# Side chain by side chain: a minibinder for a DsbA-like protein

The target is a DSBA-like thioredoxin domain-containing protein from Pseudomonadota: MSTATLHYLYDPFCGWCYGAAPMISAAMSVPGVHVQPQGIGMLSGDKRRTMSPEWRDFVRPHETRITFYSKQTFGDAYVNGLQERDDVVLDSSLPIAAMLAAEALSGRGVEMLKRLQVAYYQEGRAIADIAVIIDVAEVLGYDPQTFEGQLLALLDDGIEQHLESSHAVMRRMGAQGVPAFALEIDGQWEVLAFGHYLSRPELFRKDLEARVNRAA

The starting design is a 63-residue minibinder: GRFFGFFLVDDDEDDEEAIEERFRAYLKENFVDEGEEMTDEQRDFFRRMFEKMLKMYRLNKAK

Predicted starting complex, target first:
């Protein structure tokens, strides 16, 4: 039978997407489900930012709630280190392109996006820095020169097309924010509200499995 | 476990009441189980976060 596709709208700088990481792990464990990450570029292009008091005031109240519901922790190096530096670039295109590079080289895009979330939210690393991205890729077993070549190519030609496709998926789903999930089976799309699953990733697994089994 | 800050507002969208209505619907979809209503506490929390989002958006626009 046809493979089901779980469309996952996300952004690397979305803390709630980091909170959804256990849901992504659960989805990856379901036979017949392909997780398709779609980076929306929340902080790409003219929306690019630098870490700032305004950004901290905006995200920090959420981070406590994210931990409460998802059990995902924010590391000391992030909270008391990286987040306090007003020179940190928040450019979504860089870590999204890294996800695309890992996908192009070895089909490991989801693994890369999850590892970049850990690098940023737990380890306090600036994931819009190419040197940091290459170091993360090396930890995942990529040759650094090969990965850098692919990354730069995608930043030059590829990232814009991906962002356009993500916005098309967003419109298809009627999604107004991230994270957002839709399961596609045989051309039929079902939106799955993330709030129902954030504290229950095992239920997410079971509900995906049931939908795939029903369609089989 | 929901976040209104990643709710998208177009650059030319400036009817704050309409934006807030779309935002509230979005949060209800993600925060509130079917058949339930938002509590007053949830509404107040989300209104405060909506205002922070708009303040941050307006500061960016002023540049």
């Amino acid at each position: 039978m046809s493979t089901a596709t779980l469309h996952y709208l996300y952004d690397p700088f979305c803390g709630w997407c980091y909170g959804a990481a256990p849901m992504i792990s659960a989805a990856m464990s379901v036979p017949g489900v392909h997780v398709q990450p779609q980076g929306i570029g929340m902080l790409s292009g003219d929306k690019r930012r630098t870490m700032s008091p305004e950004w901290r005031d905006f995200v920090r109240p959420h981070e406590t709630r994210i931990t409460f519901y998802s059990k995902q922790t924010f590391g000391d190096a992030y909270v008391n280190g990286l987040q306090e530096r007003d020179d940190v670039v928040l450019d979504s295109s860089l870590p999204i392109a890294a996800m695309l590079a890992a996908e192009a080289l070895s089909g490991r895009g989801v693994e890369m996006l999850k590892r970049l979330q850990v690098a940023y939210y737990q380890e306090g690393r600036a994931i819009a820095d190419i040197a940091v991205i290459i170091d993360v890729a090396e930890v995942l077993g990529y040759d650094p020169q090969t990965f850098e070549g692919q990354l730069l190519a995608l930043l030059d030609d590829g990232i814009e097309q991906h962002l356009e496709s993500s916005h098309a998926v967003m419109r298809r789903m009627g999604a107004q924010g991230v994270p957002a999930f839709a399961l596609e089976i045989d051309g039929q799309w079902e939106v799955l509200a993330f709030g129902h699953y954030l504290s229950r990733p095992e239920l997410f697994r079971k509900d995906l499995e049931a939908r795939v089994n029903r369609a089989a | 476990g929901r976040f209104f800050g990643f709710f998208l507002v177009d650059d030319d969208e400036d009817d704050e009441e309409a934006i807030e209505e779309r935002f509230r619907a979005y949060l209800k979809e993600n925060f509130v189980d079917e058949g339930e209503e938002m509590t007053d506490e949830q509404r107040d929390f989300f209104r405060r976060m909506f205002e922070k989002m708009l303040k941050m958006y307006r500061l960016n626009k002023a540049k």

At the starting site, the binder's strands and their connecting loop meet target W16, M42, H62 and Q176. Its first helix reaches target Q176 and F194, while its second lies along target E54, F58, H62 and R65.

Every structure and binding outcome here is computed, not measured. Each step mutates the baseline, meaning the best design so far.

## Step 1: M56F

Does M56F retain, exceed or fall short of the baseline's predicted binding?

Prediction: It roughly retains it.

Binder M56, in the second helix, rests against target F58. Phenylalanine could pair with that ring, but its placement is uncertain, so no contact explains the tie. M56 stays.

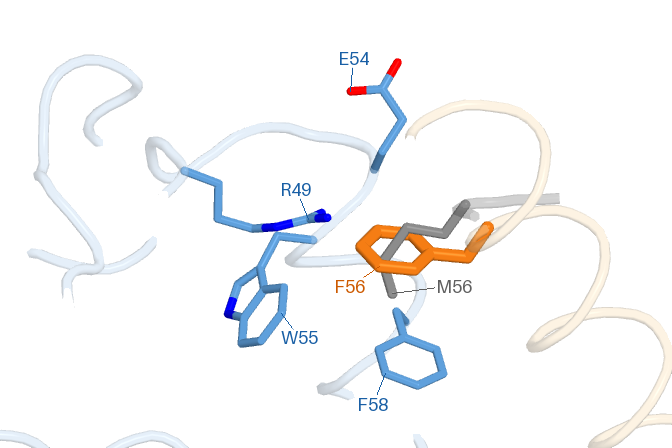
M56F near target E54, W55 and F58, with the old side chain gray, the new one orange and target residues blue. Each close-up shows one of several predicted models, with close polar atoms joined by dashes; some don't hold up in repeat predictions, and the text doesn't count them.

## Step 2: G1I and N30L

Are G1I and N30L together predicted to strengthen or weaken binding?

Prediction: Neither; it stays about the same.

Binder G1 only grazes target Y69, whereas I1 meets target H167 and M170 and hydrogen-bonds through its backbone to K47. In the first helix, L30 leans on target F194, as N30 does. The added hydrophobic surface brings no net gain, and neither mutation is kept.

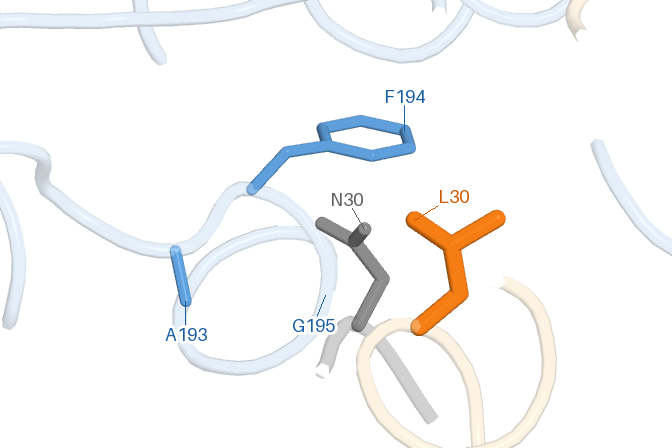
N30L beside target A193, F194 and G195.

## Step 3: F45Y

Is F45Y bad news for predicted binding?

Prediction: No, it's neutral news.

Either ring at this second-helix position lies against target R65, and tyrosine adds a hydrogen bond to target H62. Binder K52 gains target P61 while binder M53 loses target F58, so the changes may cancel. F45 stays.

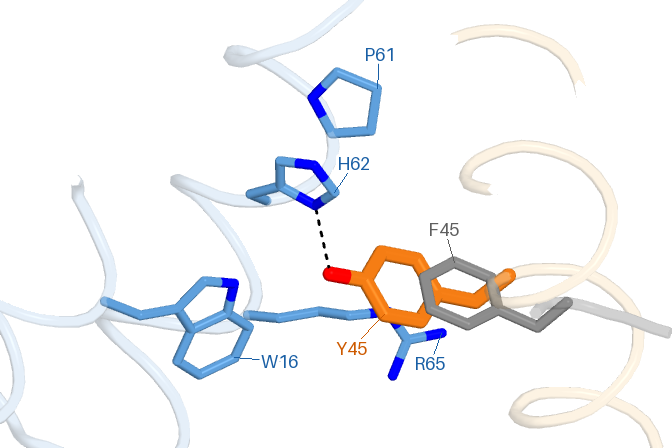
F45Y among target W16, P61, H62 and R65.

## Step 4: M53R

Is the M53R variant expected to be a stronger binder?

Prediction: No, a weaker one.

Binder M53, in the second helix, touches target F58. Arginine cannot be placed reliably, though its charge plausibly suits this nonpolar contact less well. The mutation is dropped.

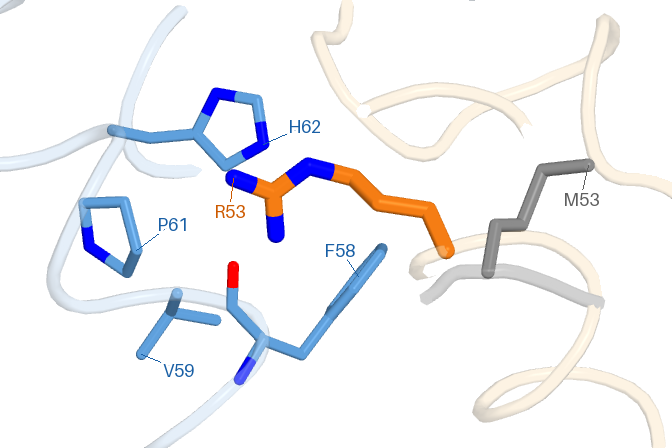
M53R laid onto the earlier design's pose, near target F58, P61 and H62.

## Step 5: D11I

Is D11I computed to be affinity-enhancing, affinity-reducing or neutral?

Prediction: Affinity-reducing.

Binder loop residue D11 sits near target D46, so removing its negative charge might seem helpful. The variant has no dependable pose, however, and the contacts leave the decline unexplained. D11 stays.

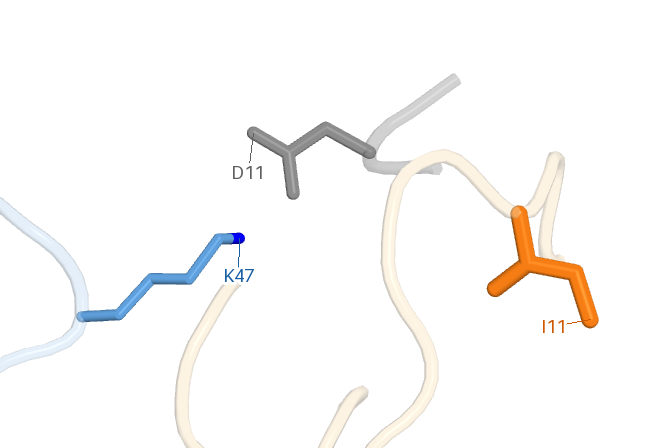
D11I laid onto the earlier design's pose, near target K47.

## Step 6: F4Y

Does F4Y match, exceed or fall short of the baseline's modelled binding?

Prediction: It exceeds it.

In the first strand, F4 has no consistent target contact, and Y4 merely brushes target F58. Elsewhere, binder E29 and N30 gain hydrogen bonds to target H196 and F194 respectively, and binder F31 meets target Y69. Binder Y26 and M53 lose target G177 and F58. The benefit may come indirectly, from a shift in how the binder sits. F4Y joins the baseline.

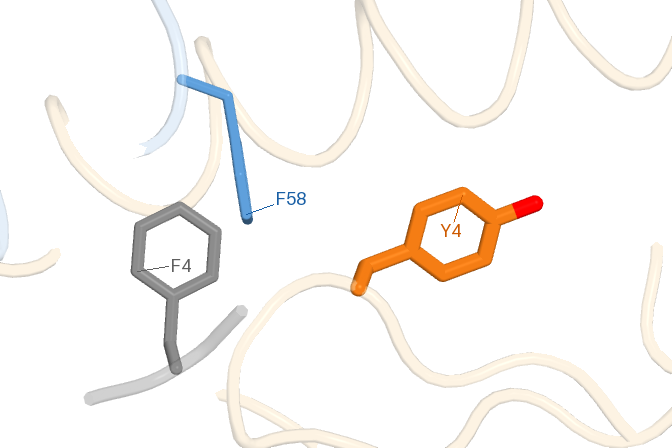
F4Y near target F58, with the old binder laid onto the new pose.

## Step 7: D33P

Is D33P predicted to strengthen or weaken binding?

Prediction: It weakens it.

Binder loop residue D33 hydrogen-bonds to target H196 and forms a salt bridge with target R200. Proline's side chain can do neither and only skims H196. On this baseline, new contacts from binder F45 and M56 to target P61 and W55 apparently fail to compensate. D33 stays.

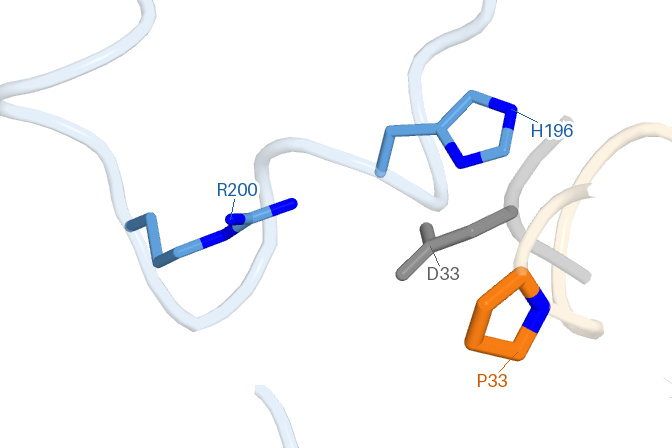
D33P beside target H196 and R200.

## Step 8: N30Q and R48E

Do N30Q and R48E spell trouble for predicted binding?

Prediction: No, good news: it rises.

The longer Q30 preserves N30's hydrogen bonds to the target backbone at F194 and H196 and also reaches target A193. In the second helix, R48 has no steady partner, whereas E48 touches target P61 and forms a salt bridge with the oppositely charged R65.

Binder F45 and M49 gain target Y69 and P61, though binder E29 loses its hydrogen bond. Both mutations are kept; this step alone cannot divide the credit.

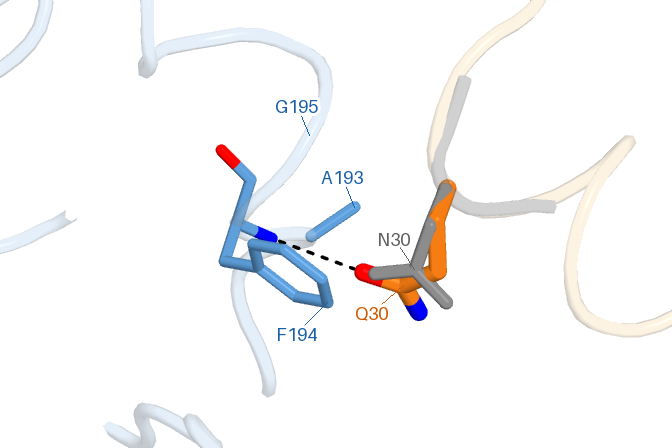
N30Q beside target A193, F194 and G195.

## Step 9: D33P

On this baseline, is D33P expected to make a stronger binder?

Prediction: Yes, stronger.

Proline again gives up the bonds to target H196 and R200, but now settles against H196. Binder F6, E48 and K52 lose contacts with target H62, P61 and D57 respectively. Perhaps nearby Q30 positions the loop so that a rigid ring fits: a mutation's value can depend on its neighbours. P33 is carried forward.

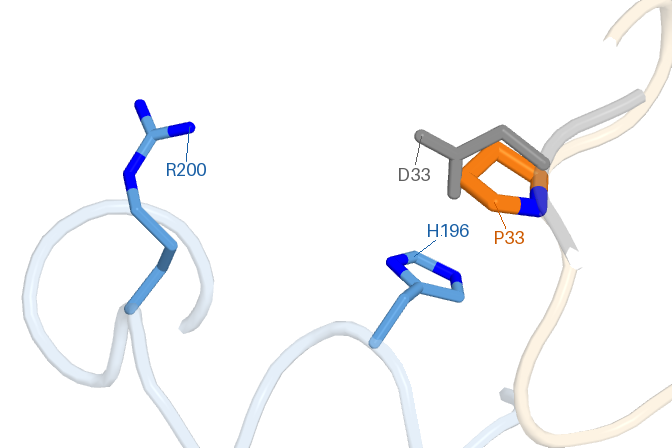
D33P with target H196 and R200.

## Step 10: F45Y

Does F45Y now enhance, reduce or preserve computed affinity?

Prediction: It reduces it sharply.

Binder F45 now contacts target W16, R65 and Y69. Tyrosine again hydrogen-bonds to target H62 but loses Y69, and binder F3 loses target V178. The hydroxyl may disrupt packing that this baseline has and the starting design lacks. F45 stays.

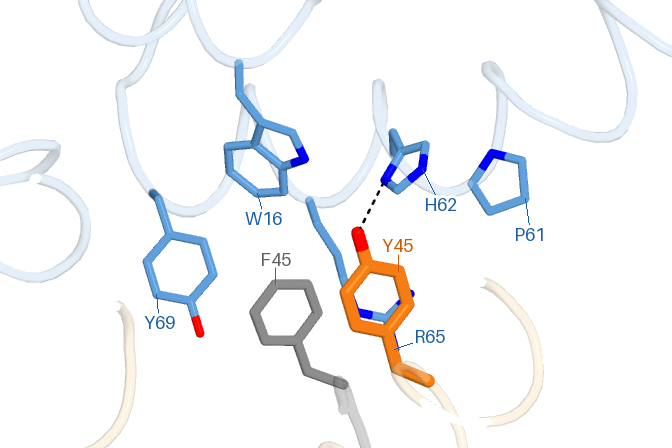
F45Y among target W16, H62, R65 and Y69.

## Step 11: Q30N

Does Q30N retain, exceed or fall short of the baseline's predicted binding?

Prediction: It falls far short.

Asparagine keeps the amide but is one methylene shorter. It loses contact with target A193 and a backbone hydrogen bond with target G195, while binder P33 comes away from target H196. This isolates glutamine's value here and suggests that it supports the proline. Q30 stays.

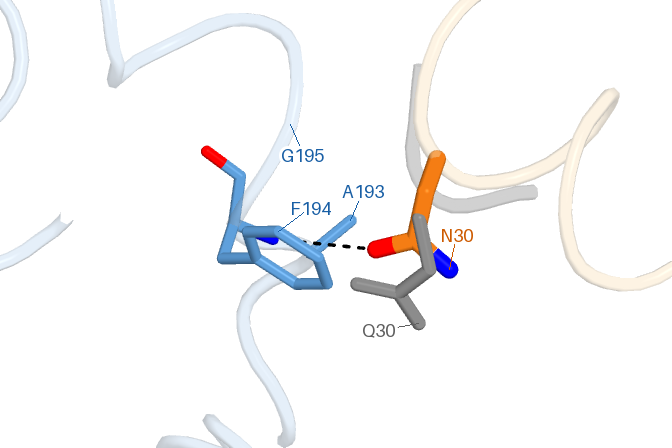
Q30N beside target A193, F194 and G195.

## Step 12: K52V

Is K52V predicted to strengthen or weaken binding?

Prediction: It strengthens it.

In the second helix, K52 touches target P61. Valine touches both P61 and F58, and binder Y4 also closes onto target F58. A compact, nonpolar side chain probably suits these two rings better than a flexible, charged one. V52 enters the baseline.

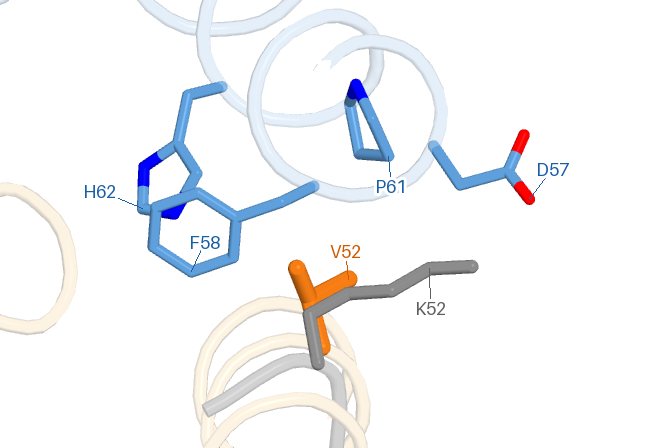
K52V among target D57, F58, P61 and H62.

## Step 13: Y4F and L8F

Are Y4F and L8F bad news for modelled binding?

Prediction: No, it hardly changes.

F4 has less contact with target F58 than Y4 does. In the second strand, F8 keeps leucine's contact with target M170 and backbone hydrogen bond with target Q176. Binder F6 and M49 gain target H62 and R65. The mutations could each be neutral or could offset each other; neither is kept.

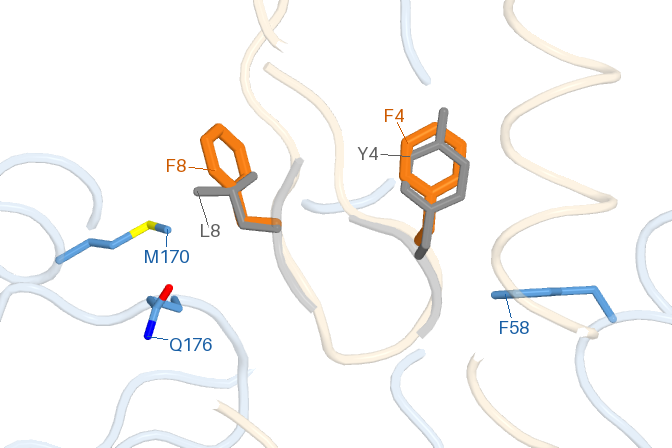
Y4F and L8F with target F58, M170 and Q176.

## Step 14: F6Y

Is the F6Y variant expected to bind more strongly?

Prediction: No, more weakly.

Either ring in this binder loop meets target W16, and the backbone hydrogen bond with target V178 persists. Tyrosine even adds target H62, so the contacts do not explain the decline. Burying an unpaired hydroxyl is one possible cost. F6 stays.

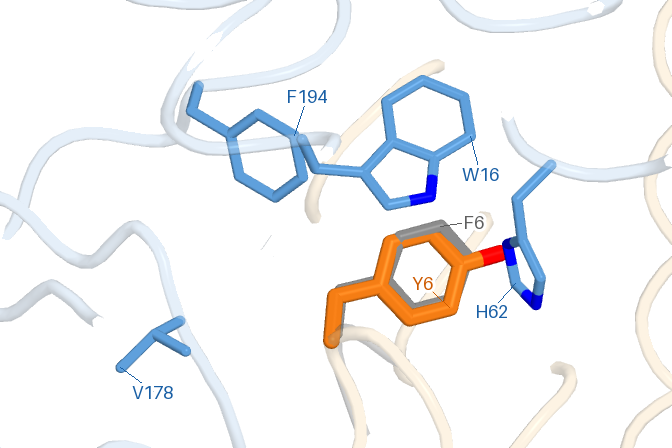
F6Y among target W16, H62, V178 and F194.

## Step 15: F45L

Is F45L computed to be affinity-enhancing, affinity-reducing or neutral?

Prediction: Affinity-reducing.

Leucine still reaches target W16, R65 and Y69. However, binder E41 loses its salt bridge to R65 and hydrogen bond to Y69, and binder M56 loses target E54. The larger, flat phenyl ring may hold the second helix in a better position. F45 stays.

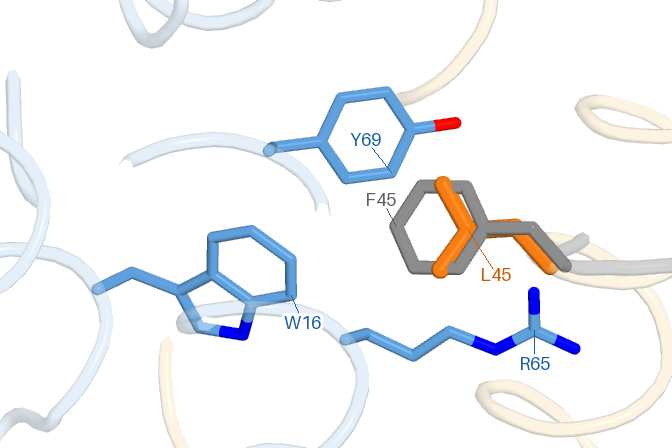
F45L among target W16, R65 and Y69.

## Step 16: F31Y and L59Y

With F31Y and L59Y, does predicted binding match, exceed or fall short of the baseline's?

Prediction: It falls short.

In the first helix, either ring at position 31 nestles among target W16, Y69, F194, G195 and L198. In the second, position 59 keeps target E54. Binder L8 loses target M170. A hydroxyl may be unwelcome in F31's largely hydrophobic surroundings, but either mutation could be responsible. Both are dropped.

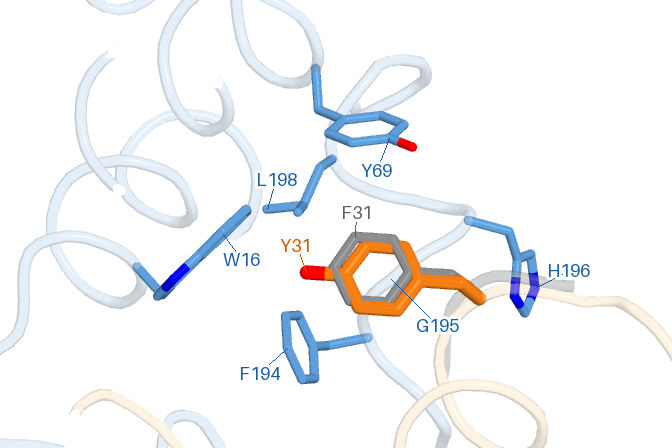
F31Y among target W16, Y69, F194 and L198.

## Step 17: Q30W

Is Q30W predicted to strengthen or weaken binding?

Prediction: It weakens it greatly.

Tryptophan reaches target W16 and still touches F194, but gives up A193 and the hydrogen bonds to F194 and H196. Binder E41 also loses its bond to target Y69, while binder F6 and R22 gain packing against target H62 and Q176. Bulk seems a poor substitute for glutamine's fit along the target backbone. Q30 stays.

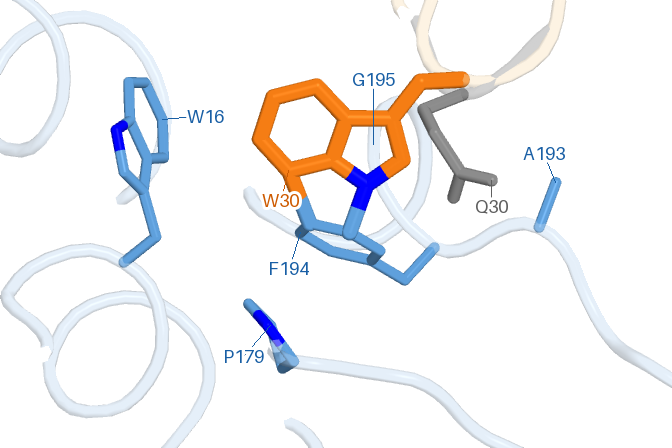
Q30W among target W16, A193, F194 and G195.

## What this target wants from a binder

The best design comes from step 12 and carries F4Y, N30Q, D33P, R48E and K52V. Its predicted binding is far better than the starting design's, and its interface is modelled with confidence.

Its sequence is: GRFYGFFLVDDDEDDEEAIEERFRAYLKEQFVPEGEEMTDEQRDFFREMFEVMLKMYRLNKAK

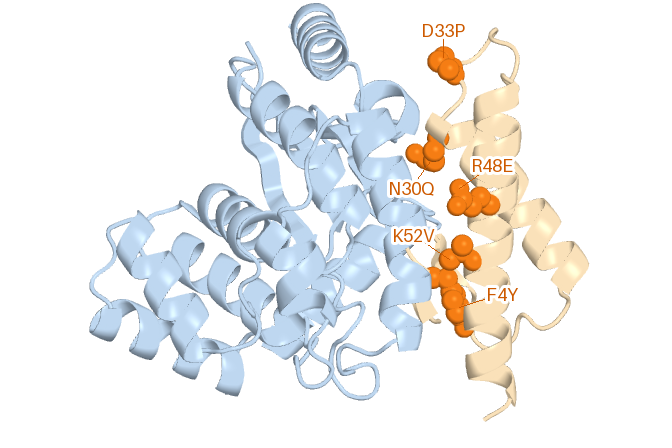
The final complex, with the target pale blue, the binder pale orange and side chains that differ from the start as orange spheres.

The predictions favor a hydrophobic centre, with binder phenylalanines 6, 31 and 45 around target W16 and binder F3 against target I40, M42 and V178. Backbone hydrogen bonds tie binder F6 and L8 to target V178 and Q176. Along the target's A193–H196 stretch, they favor glutamine's length and amide at binder position 30, with proline at 33 only once Q30 and E48 are present.

Near target F58 and P61, they favor a compact valine at binder position 52, accompanied by Y4, M49 and M56. Acidic binder residues E41 and E48 complement target R65, although neither is tested alone.

In this setting, the predictions argue against asparagine or tryptophan at binder position 30, tyrosine or leucine at 45, tyrosine at 6, and the paired tyrosines at 31 and 59. M53R and D11I also fare worse on the starting design, for less certain reasons. An extra contact or hydrogen bond is best judged by what happens to the whole interface around it.